# Designing a nanobody against archease

A proline sits in a surface loop of archease from Chloroflexota, offering a binder both a nonpolar ring to rest against and a backbone oxygen to hydrogen bond with. In the starting model, a nanobody gathers several side chains around this proline and reaches across to a neighbouring helix.

The target sequence: MCVPGMKKAFEIIDHTADVGIIAYGADVEELFSNVALALSSLITEPESIEEKLRLGLEVRSKGRDNLLVEWLNELIYLFDVKHILFNRFDINSLTLNRLKADCYGEEFSPLKHKINAGVKAATYHMLKLDRNGNGYRAQVIFDV

The starting nanobody: EVQLVESGGGLVQAGGSLRLSCVASGIGSLSLYMAWYRQPPGNERDWVATIYRGSTKYADSVKGRFTVSRDNAKNTLYLQMNSLEPEDTATYYCWDNQREIWGQGTLVTVSS

Structures and outcomes here are computed rather than measured, reflecting how a prediction model rates each variant's interface. Residues are numbered sequentially along each chain, not by an antibody scheme, and the target's proline is P110. Every mutation is in the nanobody and is made on the running best, initially the starting design.

Variant 1. Y33W, in CDR1, is predicted to be severely damaging. The original tyrosine lies against a hydrophobic patch formed by the target's F79, F108 and I115, whereas with tryptophan the model cannot place the nanobody reliably. Both side chains are aromatic, so the likelier problem is fitting the larger double ring into this space.

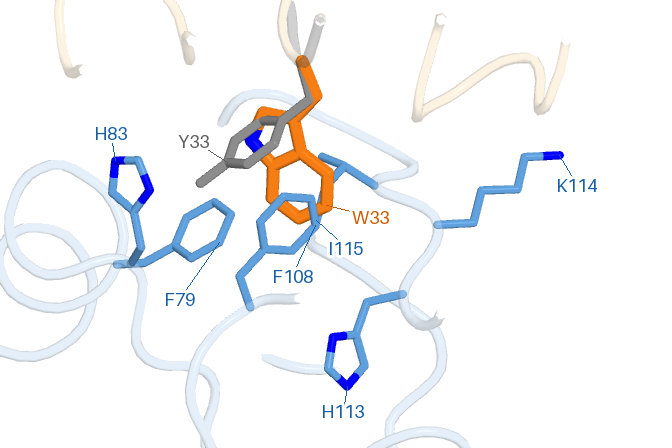
Y33W laid onto the earlier design's pose, with the old side chain in gray, the new one in orange and target residues including F79, F108 and I115 in blue. Each close-up shows one of several predicted models, with close polar atoms joined by dashes; the text follows the consensus of the predictions, so the two can differ.

Variant 2. A35L, also in CDR1, ranks far worse than the running best. Alanine's methyl group touches the target's P110, and the leucine variant has no convincing bound arrangement. Leucine suits a proline ring chemically, but its extra carbons probably hold the two surfaces apart.

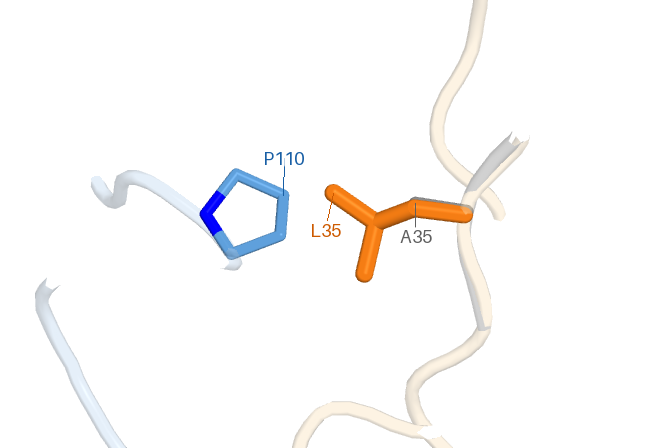
A35L overlaid on the earlier pose, beside target residue P110.

Variant 3. S55K, in CDR2, brings a large predicted loss. Serine sits against the target's H83 and hydrogen bonds to both that residue and the backbone of D80. With lysine, the docking becomes uncertain. Its polar group lies at the end of a long chain, plausibly too far out to replace these close bonds.

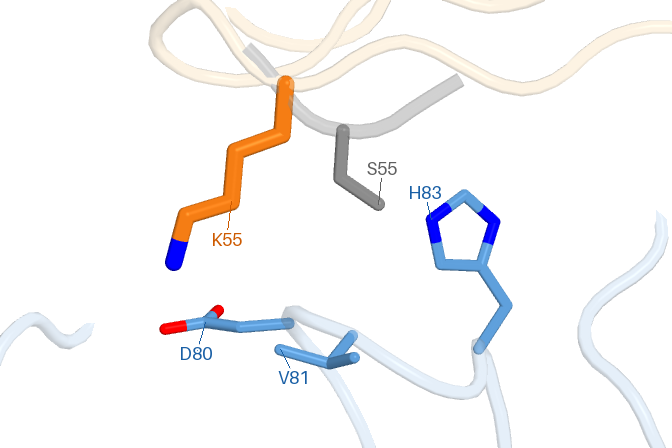
S55K with target residues D80, V81 and H83.

Variant 4. W95Y, in CDR3, ranks worse. Tryptophan covers the target's P110 and L111 while donating a hydrogen bond to the P110 backbone. The tyrosine variant gives no dependable pose, but a reasonable inference is that its smaller ring and differently placed donor cannot do both jobs at once.

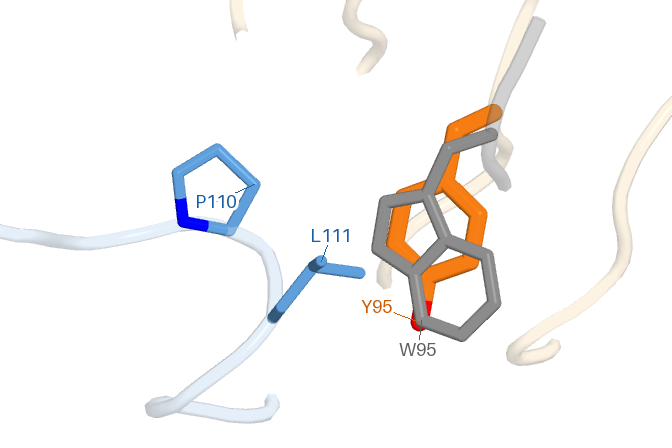
W95Y beside the target's P110 and L111.

Variant 5. N97D, in CDR3, is predicted to be highly damaging. Asparagine hydrogen bonds to the target's backbone at P110, H113 and I115, and with aspartate the model finds no settled complex. The two are almost the same shape, but aspartate lacks the amide hydrogens, so it probably presents a negative charge to backbone oxygens that need a donor.

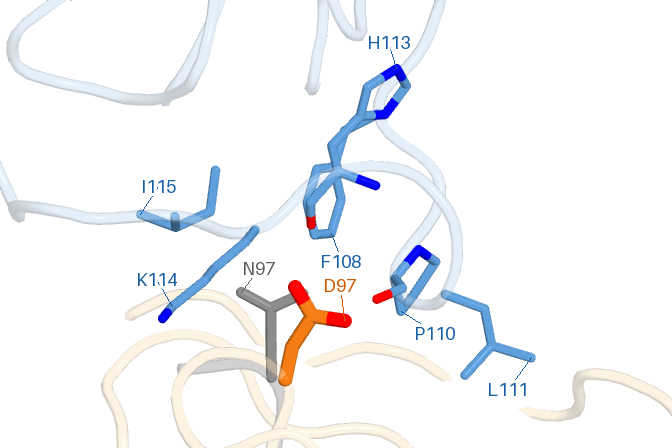
N97D placed on the earlier pose, among target residues including P110, H113 and I115.

Variant 6. Y52K, in CDR2, ranks far worse. The tyrosine ring leans on F79 and D80 in the target's helix, while the lysine variant cannot be positioned with confidence. Although lysine could in principle pair with that aspartate, a broad ring surface appears to matter more here.

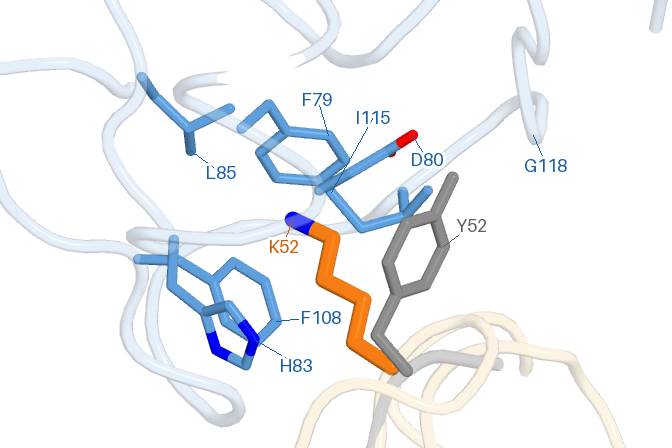
Y52K superimposed on the earlier pose, near the target's F79, D80, H83 and F108.

Variant 7. A35M produces a steep predicted loss. The CDR1 alanine's contact with the target's P110 again gives way to an uncertain complex. Methionine is unbranched and more flexible than leucine, so the shared result suggests that there is simply too little room for a large side chain.

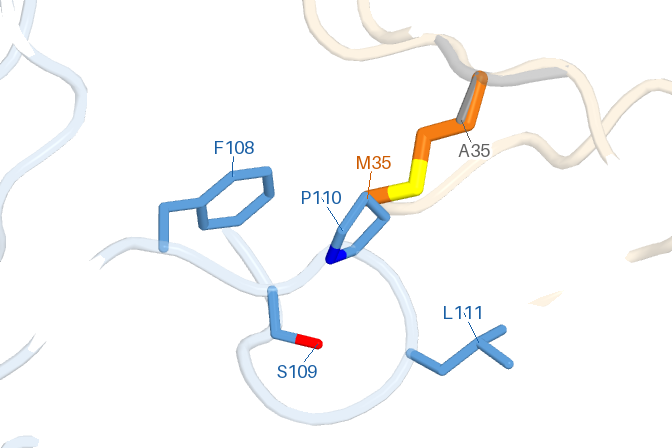
A35M laid onto the earlier pose, with target residues F108, S109, P110 and L111.

Variant 8. Y33R and Y52F together rank far worse. The original tyrosines both touch the target's F79, with the first also reaching F108 and I115 and the second D80. No reliable pose emerges after the double change. Putting charged arginine against a hydrophobic patch is a plausible cost, but this variant cannot separate the two mutations.

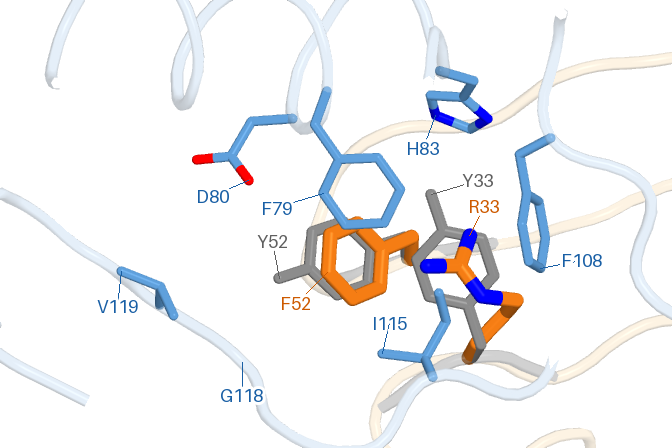
Y33R and Y52F on the earlier pose, with target residues including F79, D80, F108 and I115.

Variant 9. T56M, in CDR2, is predicted to be tolerated, ranking about level with the running best. Threonine only grazes the target's H83, and methionine makes no consistent contact, so there seems to be little at stake here. The mutation is not carried forward.

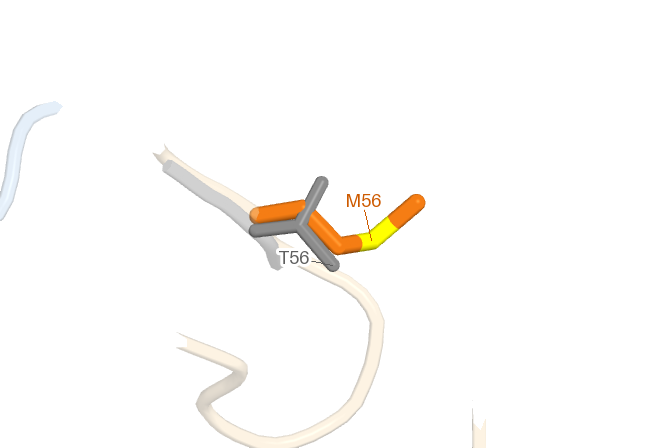
T56M, with no target residue close enough to be drawn.

Variant 10. Y33E with R53E is predicted to be strongly damaging. Beforehand, the nanobody's Y33 covers the hydrophobic patch and its CDR2 residue R53 hydrogen bonds to the target's G118 backbone. Afterwards, the binding arrangement is unresolved. Burying a glutamate or adding negative charge near the target's D80 could be responsible, though neither mutation is tested alone.

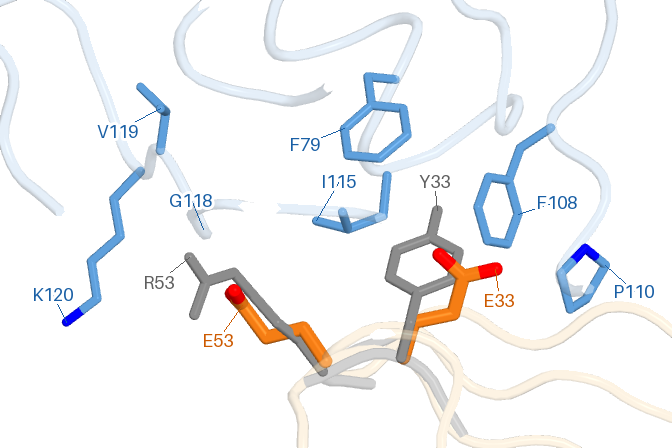
Y33E and R53E overlaid on the earlier pose, near target residues including F79, F108, I115 and G118.

Variant 11. Y52W ranks better and becomes the running best. Tryptophan keeps tyrosine's contacts with the target's F79 and D80, extends to H83 and F108, and hydrogen bonds to the F79 backbone. The wider ring appears to bridge the target's helix and loop. Neighbours adjust too: the nanobody's Y33 trades target F108 for G118, its Y37 gains contact with P110, and its R53 bonds to the V119 backbone, while its S55 loses some packing against H83.

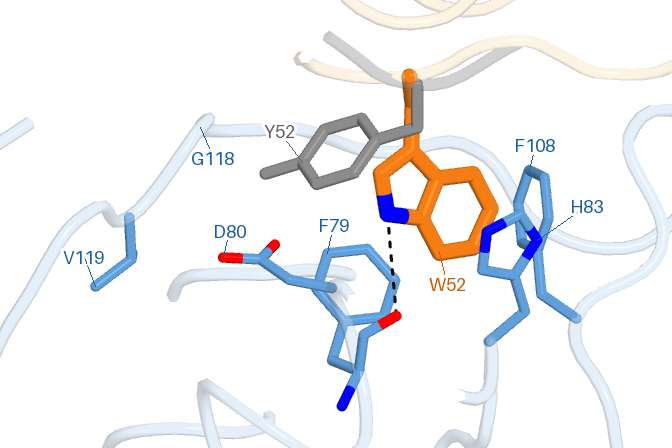
Y52W among target residues including F79, D80, H83 and F108.

Variant 12. L32Y in CDR1 and T50L in CDR2, added to the Y52W design, give a large predicted loss. The nanobody's L32 has no regular partner, while its T50 rests on the target's P110. The variant yields no trustworthy pose. Crowding the proline would echo the results at position 35, but the new tyrosine could also disturb CDR1.

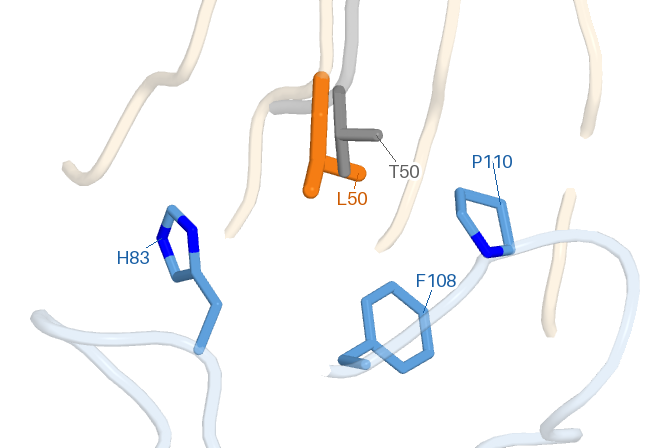
T50L with target residues H83, F108 and P110.

Variant 13. Y33V is predicted to be advantageous and joins Y52W in the running best. Tyrosine at this stage touches the target's F79, I115 and G118, whereas valine touches F108 and I115. A compact hydrophobic group may fit more easily beside the nanobody's W52. Elsewhere, the nanobody's T50 gains contact with target F108 and its Q98 bonds to the I115 backbone. The gain comes even though its E100 leaves target K114, and its R53 loses the V119 bond and approaches the similarly charged K120.

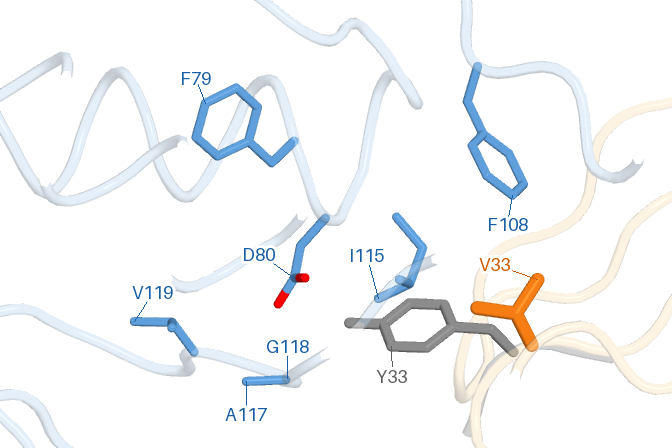
Y33V with target residues including F79, F108, I115 and G118.

Variant 14. S55L ranks worse than this running best. Serine's hydrogen bond and packing with the target's H83 are replaced by a leucine contact with V81. The nanobody's W52 also loses a hydrogen bond to target D80, and its T50 parts from F108. The new nonpolar contact apparently does not make up for losing a small, well-placed hydroxyl.

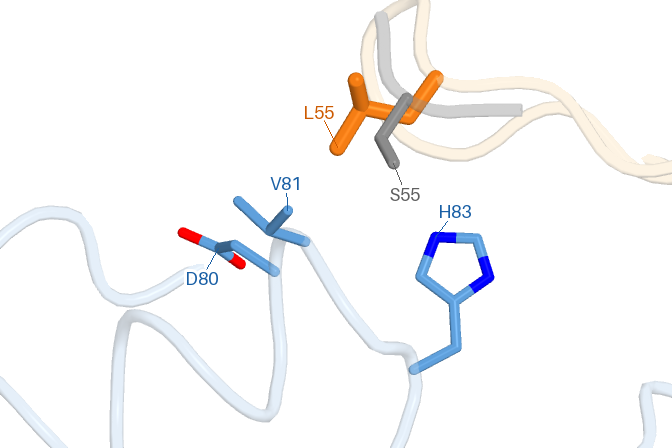
S55L beside the target's D80, V81 and H83.

Variant 15. W52F and R53T, both in CDR2, deliver a predicted gain, and both enter the running best. Phenylalanine retains the target's F79, H83 and F108 but gives up tryptophan's I115 contact and D80 hydrogen bond. Threonine has no lasting target contact, so arginine's salt bridge with D80 disappears along with its close approach to K120. The nanobody's L32 now meets target A117, while its W47, T50 and Q98 lose contacts. Relief of charge repulsion may help, but the contacts do not fully explain the gain, and neither mutation can take the credit alone.

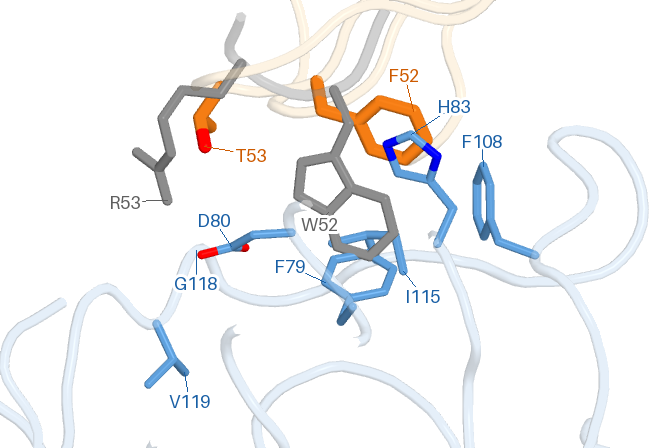
W52F and R53T with target residues including F79, D80, H83 and F108.

Variant 16. F52Q ranks far worse. Phenylalanine nestles among the rings of the target's F79, H83 and F108, and with glutamine the nanobody's placement becomes unreliable. As with lysine earlier, a flexible polar chain seems a poor substitute for an aromatic ring.

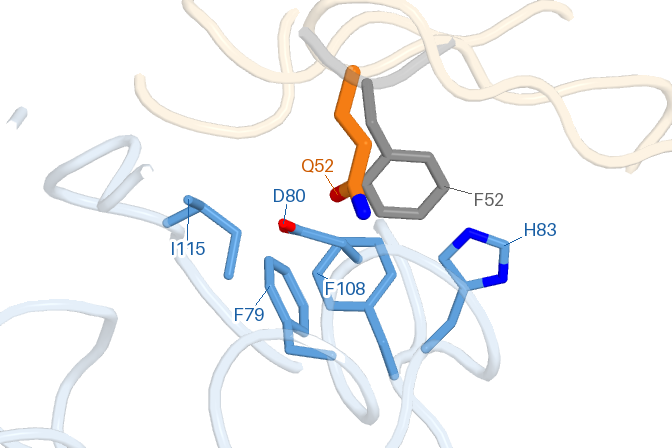
F52Q laid onto the earlier pose, near target residues including F79, H83 and F108.

Variant 17. K57Y, in CDR2, is predicted to be damaging. Lysine lies along the target's H83 and forms a salt bridge with E107. Tyrosine keeps the H83 contact and adds F108 but cannot supply the charge, which suggests that the salt bridge is worth more than the extra packing.

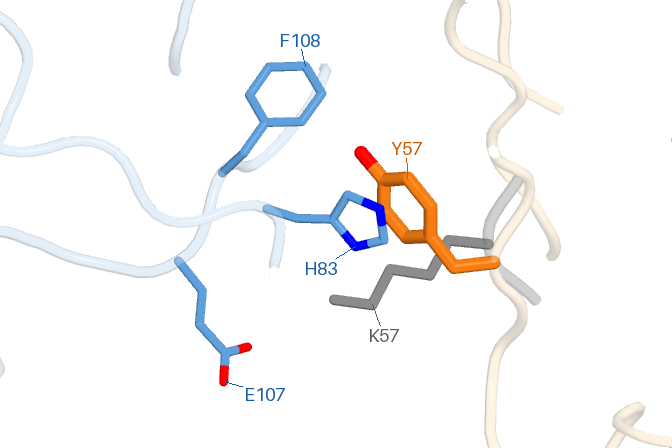
K57Y with target residues H83, E107 and F108.

Variant 18. S55T leaves the ranking essentially unchanged. Threonine reproduces serine's hydrogen bonds to the target's H83 and D80 backbone, consistent with a short hydroxyl side chain being what matters. Its extra methyl group brings no evident benefit, and the running best keeps serine.

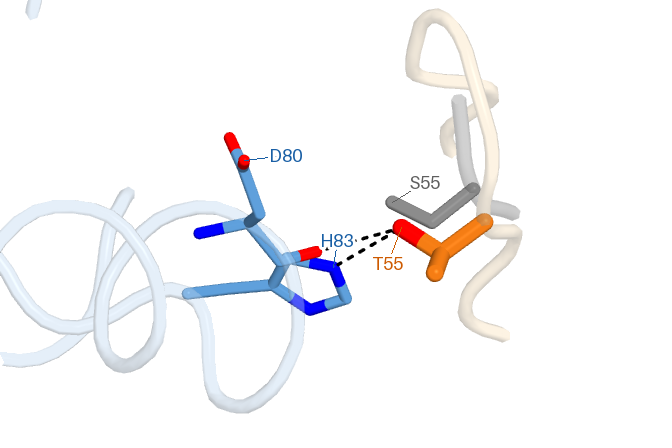
S55T beside target residues D80 and H83.

The best design overall is variant 15, which carries Y33V, Y52F and R53T relative to the start. It ranks far better than the starting nanobody, and its interface is predicted with confidence.

The final sequence: EVQLVESGGGLVQAGGSLRLSCVASGIGSLSLVMAWYRQPPGNERDWVATIFTGSTKYADSVKGRFTVSRDNAKNTLYLQMNSLEPEDTATYYCWDNQREIWGQGTLVTVSS

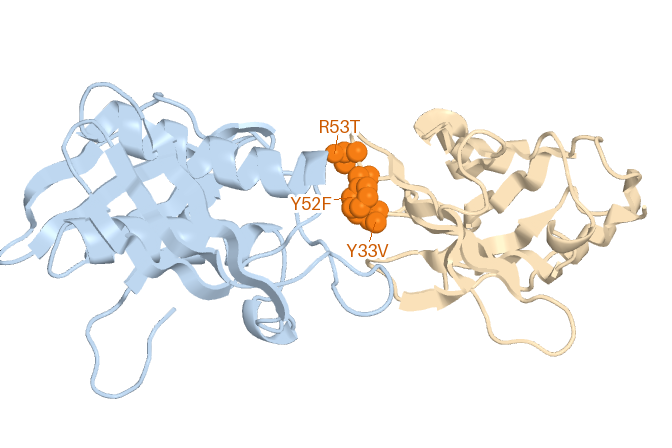
The whole final complex, with the target in pale blue, the nanobody in pale orange and side chains that differ from the start as orange spheres.

Along the target's P110 loop, the predictions favor a close fit with hydrogen bonds to the backbone. On the nanobody, that means a small alanine at 35, tryptophan at 95 and a neutral amide at 97. Its T50 also rests on the proline, and framework residues Y37 and W102 meet the target's L111, though none of these is tested alone.

Against the target's F79, H83 and F108, the predictions favor an aromatic ring at nanobody position 52, with a compact hydrophobic residue such as valine at 33 to meet target F108 and I115. A short hydroxyl side chain at 55 suits the target's D80 and H83, and a positive lysine at 57 pairs with its E107. Nanobody position 56 appears permissive, and arginine at 53 is dispensable, at least alongside F52.

The changes to avoid, according to these predictions, are extra bulk at nanobody positions 33 and 35, a flexible polar chain at 52, a long or nonpolar residue at 55, loss of the charge at 57, a smaller ring at 95 and an acid at 97. Charge at 33 also looks unfavorable, although that evidence comes only from paired mutations.